Reshaping a minibinder against a bacterial glyoxalase-family protein

The binder covered a patch of strands and neighbouring loops, rich in aromatic and methionine side chains, on a bacterial glyoxalase/fosfomycin resistance/dioxygenase domain-containing protein. It met this surface with its second and third helices and a trailing loop. All structures and effects on binding were computed, not measured.

Target: MNTEPNIKQAVPFFMIADMISSLAFYIDQVGFELKMKWVPAGRIEWCWLQFGHASIMLQEHMKTGEYTEHKKGLGVCVCFMCNDAVALYHTFRSKGLAVNEPVVENGLWVIKLTDPDGYNLLFESETDVSEETKYSDWIAAGK

Starting binder: MMTKRELLQWALDEGLTFNQIFDLFYDRIEEEIRELDEEYGLSDDEQAELLSDAMAAVLPTIAFAYREAHGGDDFDYNDDDDR

Modelled complex:
Amino acid sequence: MNTEPNIKQAVPFFMIADMISSLAFYIDQVGFELKMKWVPAGRIEWCWLQFGHASIMLQEHMKTGEYTEHKKGLGVCVCFMCNDAVALYHTFRSKGLAVNEPVVENGLWVIKLTDPDGYNLLFESETDVSEETKYSDWIAAGK
Amino acid sequence: MMTKRELLQWALDEGLTFNQIFDLFYDRIEEEIRELDEEYGLSDDEQAELLSDAMAAVLPTIAFAYREAHGGDDFDYNDDDDR
Repeated sequence: MNTEPNIKQAVPFFMIADMISSLAFYIDQVGFELKMKWVPAGRIEWCWLQFGHASIMLQEHMKTGEYTEHKKGLGVCVCFMCNDAVALYHTFRSKGLAVNEPVVENGLWVIKLTDPDGYNLLFESETDVSEETKYSDWIAAGK
Repeated sequence: MMTKRELLQWALDEGLTFNQIFDLFYDRIEEEIRELDEEYGLSDDEQAELLSDAMAAVLPTIAFAYREAHGGDDFDYNDDDDR
């Protein structure tokens, strides 16, 4: 009898409006790597991105206008559990993302990003720093 | 007629690139949509939406299977697949 879990992996699959904008965000600013792409007419229409153990897929709609006008990702947030979210914060800032400083929530440093289509992303790492501490206050205290 | 699983396994066994495999499925789906157009009279927008939705249904399966077949430590991005 095979005892491995039947579900092997979850991979968020985002329908997006503009692949160029999304790749600039996910690859150039966040740091995902392009692992696979589908290019049926000289443009990337679908791709598989990976950052460490996390993967996402993106697909640009074949139709223009209609899908680009709708808000996406309402009521959903993808949480990336990290070894060091503070290090990611510094990377995001150095790459030009307008990102708020980490704040401790529920025992985690928490960074929130919203992608070009409105999909919400959290990057979180464990900490023993007290709740609601802002990163800037923590640094000022000599931590 | 080959099932999608049989087509995928055949394509992997033949050593096709993931773009070649994606294009095989794209061609099959495009033909199915052409048959629907002949029966129901679909607009260009309707055909594009059906194609996009149908590809969204199969692309993850193909990508996952390809990655598993080539995915020891990682799989390489191949610029030749950009043709």

Each round made swaps in the template, meaning the best design so far, and compared the result with it.

Round 1. The binder bearing F18Y+F75H was predicted to outperform the starting template. On the second helix, Y18 still lay against target M36 and used its hydroxyl to hydrogen-bond to the target's K37 backbone. In the tail, H75 traded packing on target M36 for a backbone hydrogen bond to K35. Although binder N19 and D23 lost hydrogen bonds, both swaps were carried forward.

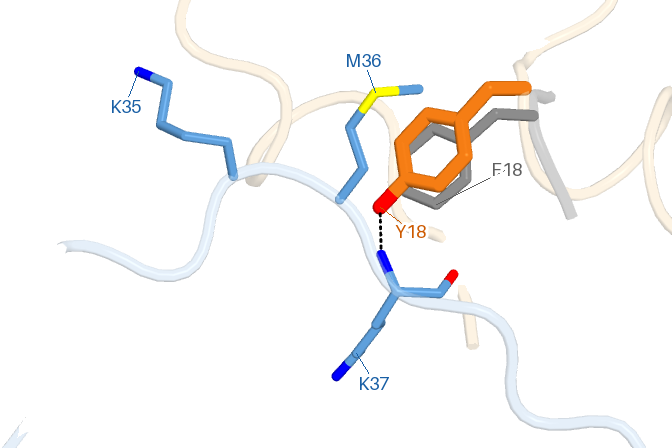
F18Y is shown beside target K35, M36 and K37, with the old side chain gray, the new one orange and target residues blue. Here and below, any dashes link polar atoms that lie close in one sampled model; the description keeps to bonds found in a majority of the models.

Round 2. When F22L+A63K was introduced, the modelled complex was far weaker, with no reliable placement of the binder. F22 had rested on target W38 and W46, and third-helix A63 on target M36, W46 and W48. Burying a charged lysine there was probably costly, though leucine may have contributed.

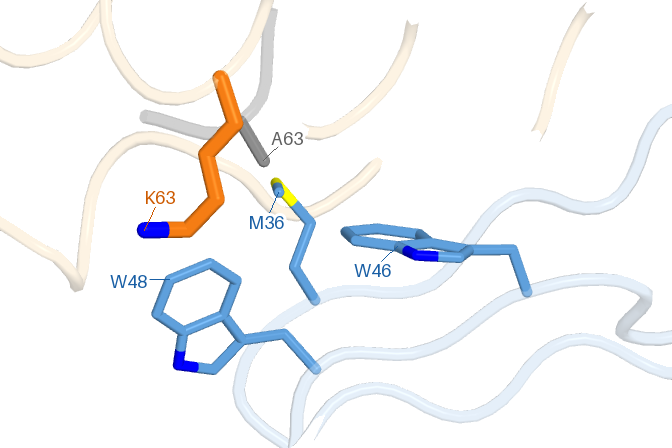
A63K is shown with target M36, W46 and W48.

Round 3. The change was A63L+F64N+D73S, and the predicted hold on the target was much looser. Binder F64 had touched target K8, and D73 target Q50, but the variant could not be docked with confidence. Leucine was greasy enough for the site around A63, yet may have been too big.

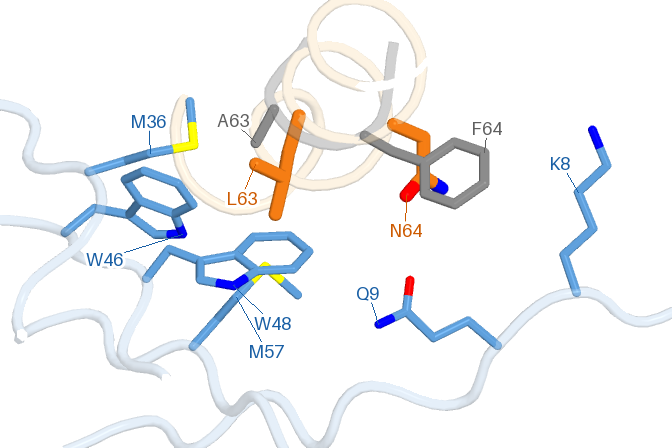
A63L+F64N is shown laid onto the earlier design's pose, with target K8, Q9, M36, W46, W48 and M57.

Round 4. Putting F22M into the binder raised its predicted affinity. Methionine lay on target W38 and W46 just as phenylalanine had, while binder N19 and D23 regained hydrogen bonds to the target's K37 backbone and W38, respectively. The flexible, unbranched side chain perhaps let the helix settle closer. This variant became the template.

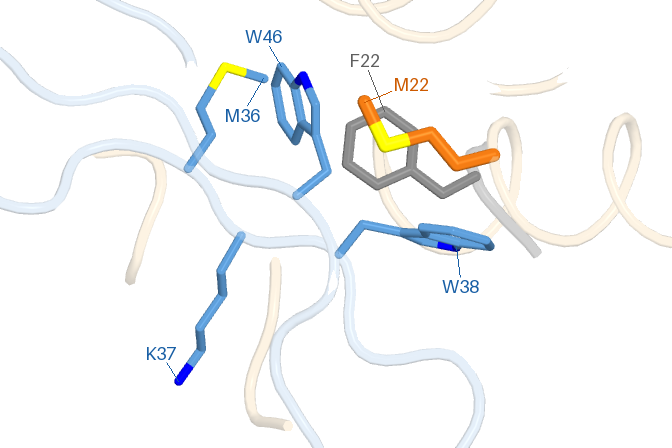
F22M is shown with target M36, K37, W38 and W46.

Round 5. The expected effect of M22Y+E49G+A63M on affinity was strongly detrimental, and no trustworthy binding mode emerged. Binder E49 had only grazed the target, but glycine could have destabilized its helix. The other swaps put bulkier side chains against the target's tryptophans, which may have left too little room.

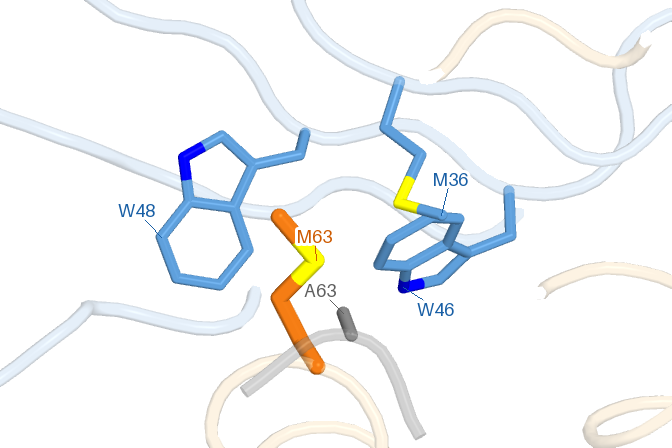
A63M is shown with target M36, W46 and W48.

Round 6. The binder bearing Y26G+E68A fell far short of the template in predicted binding. Binder Y26 had covered target W38, and E68 had formed a salt bridge with target K8. Neither replacement kept a lasting contact, and N19 and D23 lost their grip on the target's K37–W38 segment. Removing the ring probably undermined that whole patch.

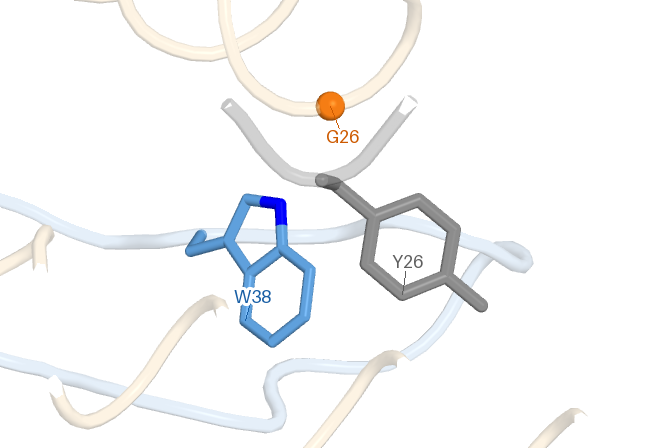
Y26G is shown with target W38.

Round 7. With R67V+Y77W+R83M introduced, the computed complex was about as tight as before. Binder V67 kept contact with target W48 but not M36, W77 lay on target K35 and M36 as tyrosine had, and M83 gave up arginine's hydrogen bonds. New contacts along the third helix may have offset the losses. The template stayed unchanged.

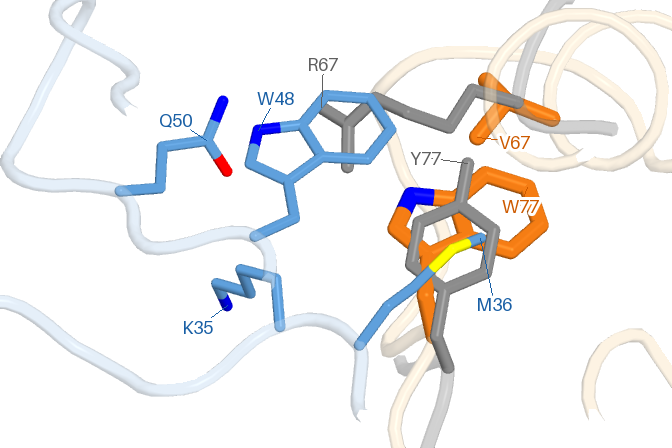
R67V+Y77W is shown with target K35, M36, W48 and Q50.

Round 8. The swaps Y18L+S52D+N78A tightened the predicted hold. On the third helix, D52 kept serine's hydrogen bonds to target Q59 and M62, added one to H61, and nestled against M15 and Y67. Binder A78 paired backbone to backbone with target K35, as a strand would, and D45 reached the target's E66 backbone. L18 retained target M36 but dropped the K37 bond. The swaps shared the credit and entered the template together.

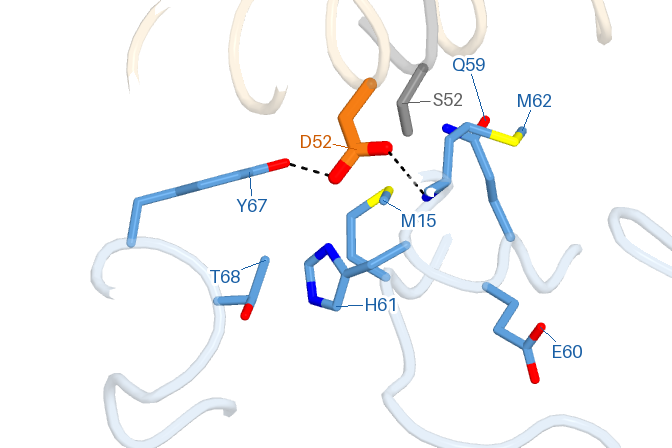
S52D is shown with target M15, Q59, E60, H61, M62, Y67 and T68.

Round 9. Putting L51W+D52Y+R67L into the binder lowered its predicted affinity. W51 left target M62 and K63 for W38, while L67 settled on target K35 and M36. Y52 lost aspartate's hydrogen bonds to target H61 and M62, and binder D45 came away from target E66. This corner seemed to suit a compact hydrogen-bond acceptor better than large rings.

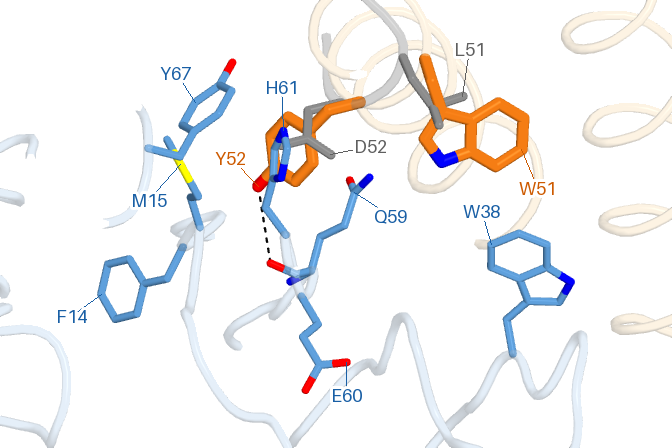
D52Y+L51W is shown with target F14, M15, W38, Q59, E60, H61 and Y67.

Round 10. For R67K, essentially no effect on affinity was expected. Arginine had only brushed target Q9, M36 and W48, whereas lysine rested on M36. The charge was conserved and the position apparently contributed little, so the template kept arginine.

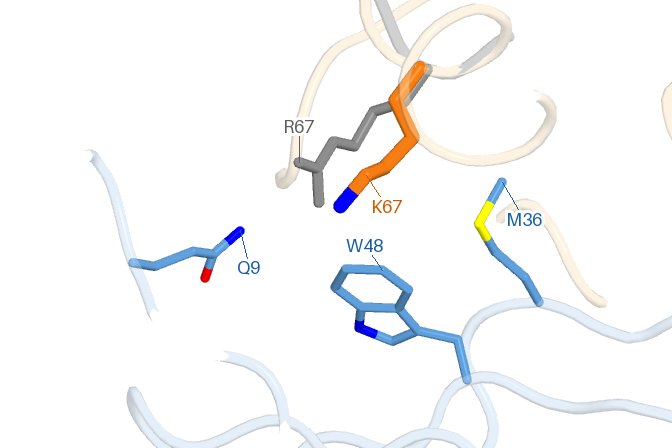
R67K is shown with target Q9, M36 and W48.

Round 11. The binder bearing L18W+E49M+D76E was predicted to underperform the template badly. W18 added contacts with target W46 and the K37 backbone, but the binder shifted and its N19 lost hold of target K37, W38 and V39. M49 left target Y67, and binder E76 came near the like-charged target E33. Tryptophan's new contacts may have come at its neighbour's expense.

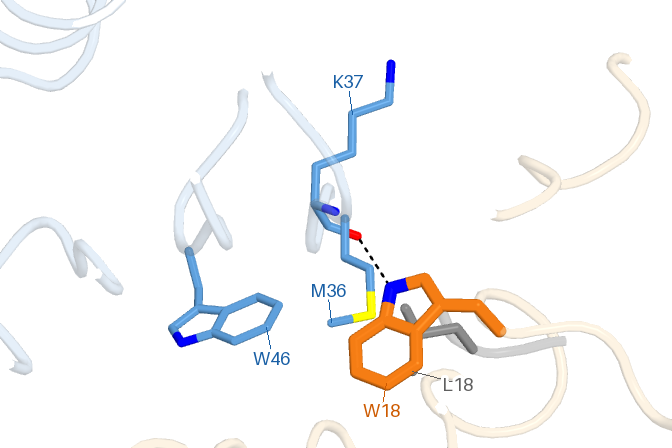
L18W is shown with target M36, K37 and W46.

Round 12. When N19Q+M22L+L59H was introduced, the modelled complex was much weaker. The longer Q19 still bonded to the target's V39 backbone but missed K37 and W38. L22 kept methionine's partners, while third-helix H59 put a polar ring against target F13, W38 and W46, a likely penalty on so hydrophobic a surface.

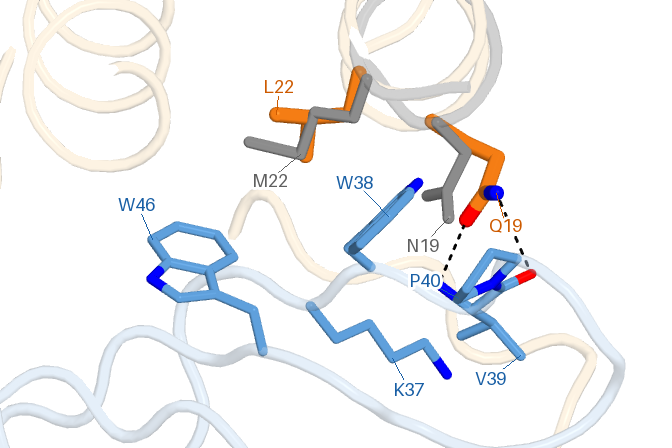
N19Q+M22L is shown with target K37, W38, V39, P40 and W46.

Round 13. The change L51V+R67K+R83Y loosened the predicted hold. The shorter V51 no longer reached target M62 and K63, and the tail's Y83 abandoned target V39 for L23, I27 and D28. Binder D45 also let go of target E66. Since R67K alone had been neutral, the other swaps were the likelier causes.

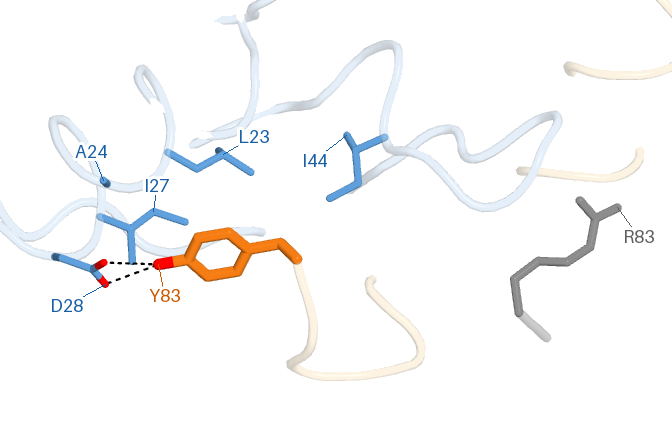
R83Y is shown with target L23, A24, I27, D28 and I44, with the old binder laid onto the new pose.

Round 14. With D45K+A63F in the binder, predicted affinity fell sharply. D45, on the third helix, had accepted hydrogen bonds from the backbone of target E66 and Y67. Lysine could not do that and found no stable partner, despite the acidic E66 nearby. F63 added target W48, but binder positions 49 and 52 lost target Y67, suggesting that the helix had been displaced.

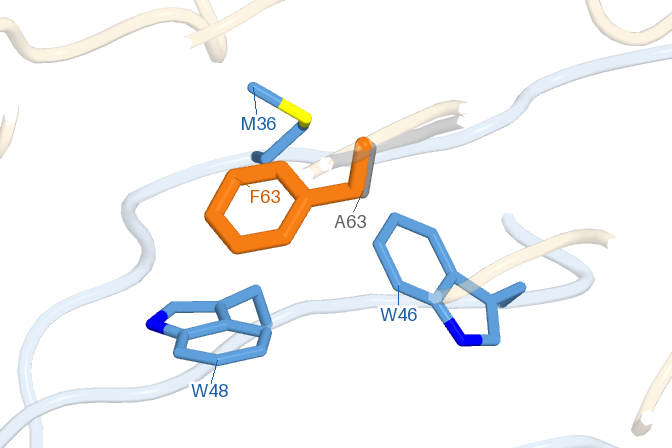
A63F is shown with target M36, W46 and W48.

Round 15. The computed effect of M22R+E49V on affinity was severely detrimental. V49 preserved the contact with target Y67. R22 gained a salt bridge to target E45 but left W46, and binder L18, N19 and D45 all lost contacts. The new ion pair apparently could not replace nonpolar packing on the tryptophans.

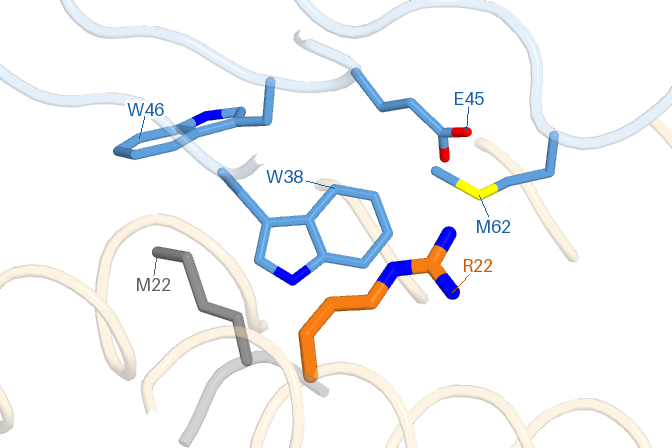
M22R is shown with target W38, E45, W46 and M62.

Round 16. The binder bearing E49R+R67K+D76N outperformed the template in predicted binding. R49 lay on target Y67 as glutamate had, and K67 on target M36. Where the tail's D76 had scarcely made contact, neutral N76 hydrogen-bonded to target E33 and the L34 backbone and leaned on K35. Shedding negative charge near target E33 and E66 plausibly helped, given that R67K alone had changed little. All these swaps were kept.

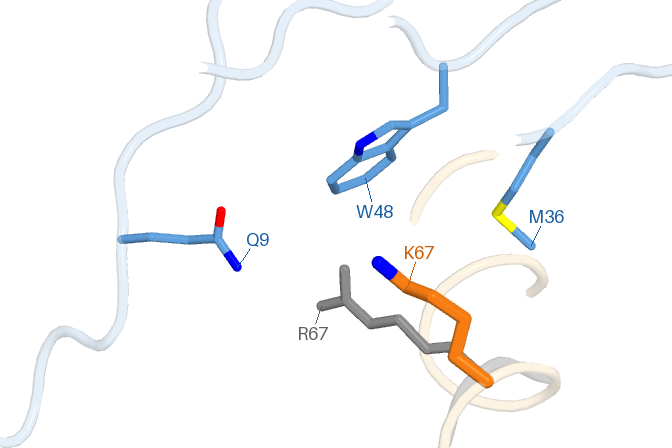
R67K is shown with target Q9, M36 and W48.

Round 17. When L18W+A56F+A63L was introduced, the modelled complex was weaker. Each larger side chain touched more of the target: W18 reached W46, F56 reached M15, and L63 reached W48. Yet binder M22 lost target W46, and N19 and D45 lost hydrogen bonds to the target backbone. The extra bulk probably disturbed the existing fit.

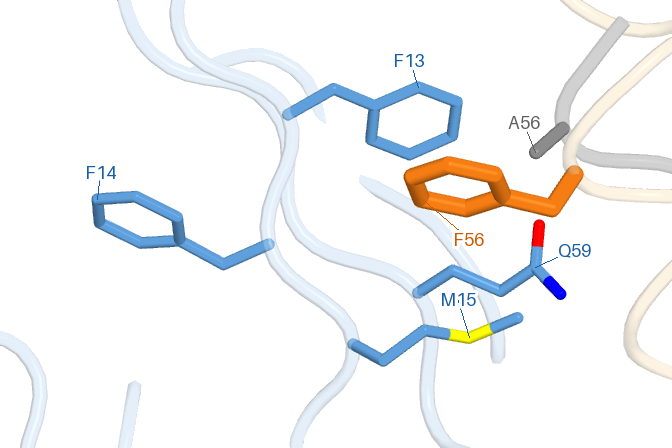
A56F is shown with target F13, F14, M15 and Q59.

The best design came from round 16 and carried F18L+F22M+E49R+S52D+R67K+F75H+D76N+N78A. It was predicted to bind far better than the starting binder, with a confidently modelled interface.

Final binder: MMTKRELLQWALDEGLTLNQIMDLFYDRIEEEIRELDEEYGLSDDEQARLLDDAMAAVLPTIAFAYKEAHGGDDHNYADDDDR

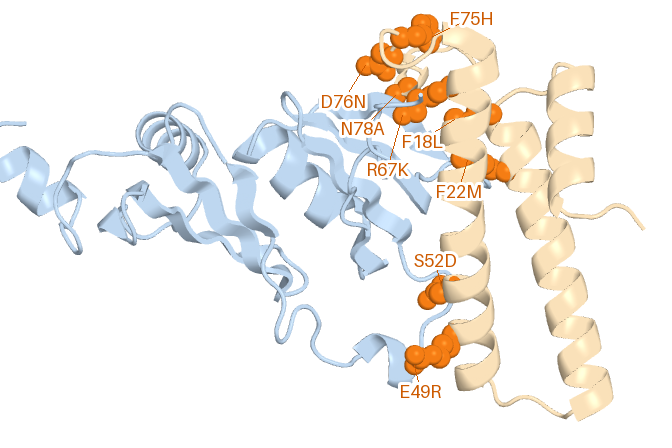
The whole final complex is shown with the target pale blue, the binder pale orange and side chains that differ from the start as orange spheres.

The predictions favored a snug, largely nonpolar centre over target F13, M36, W38, W46 and W48. The binder supplied it with flexible M22, aromatic Y26 and F64, hydrophobic L18, M55, L59 and P60, and small A56 and A63. Around it, they favored short polar side chains: binder N19 and D23 at target K37–V39, D52 at target H61 and M62, and D45 at the target's E66–Y67 backbone. Binder L51 covered target M62 and K63, the tail did well with N76 and A78 along target E33–K35, and position 67 tolerated variation.

The predictions disfavored enlarging binder A63, placing tryptophan at 18, putting charged or polar groups at 22 or 59, and stripping away Y26 or the D45 hydrogen bonds. Those swaps all came with others, so each warning remained an inference.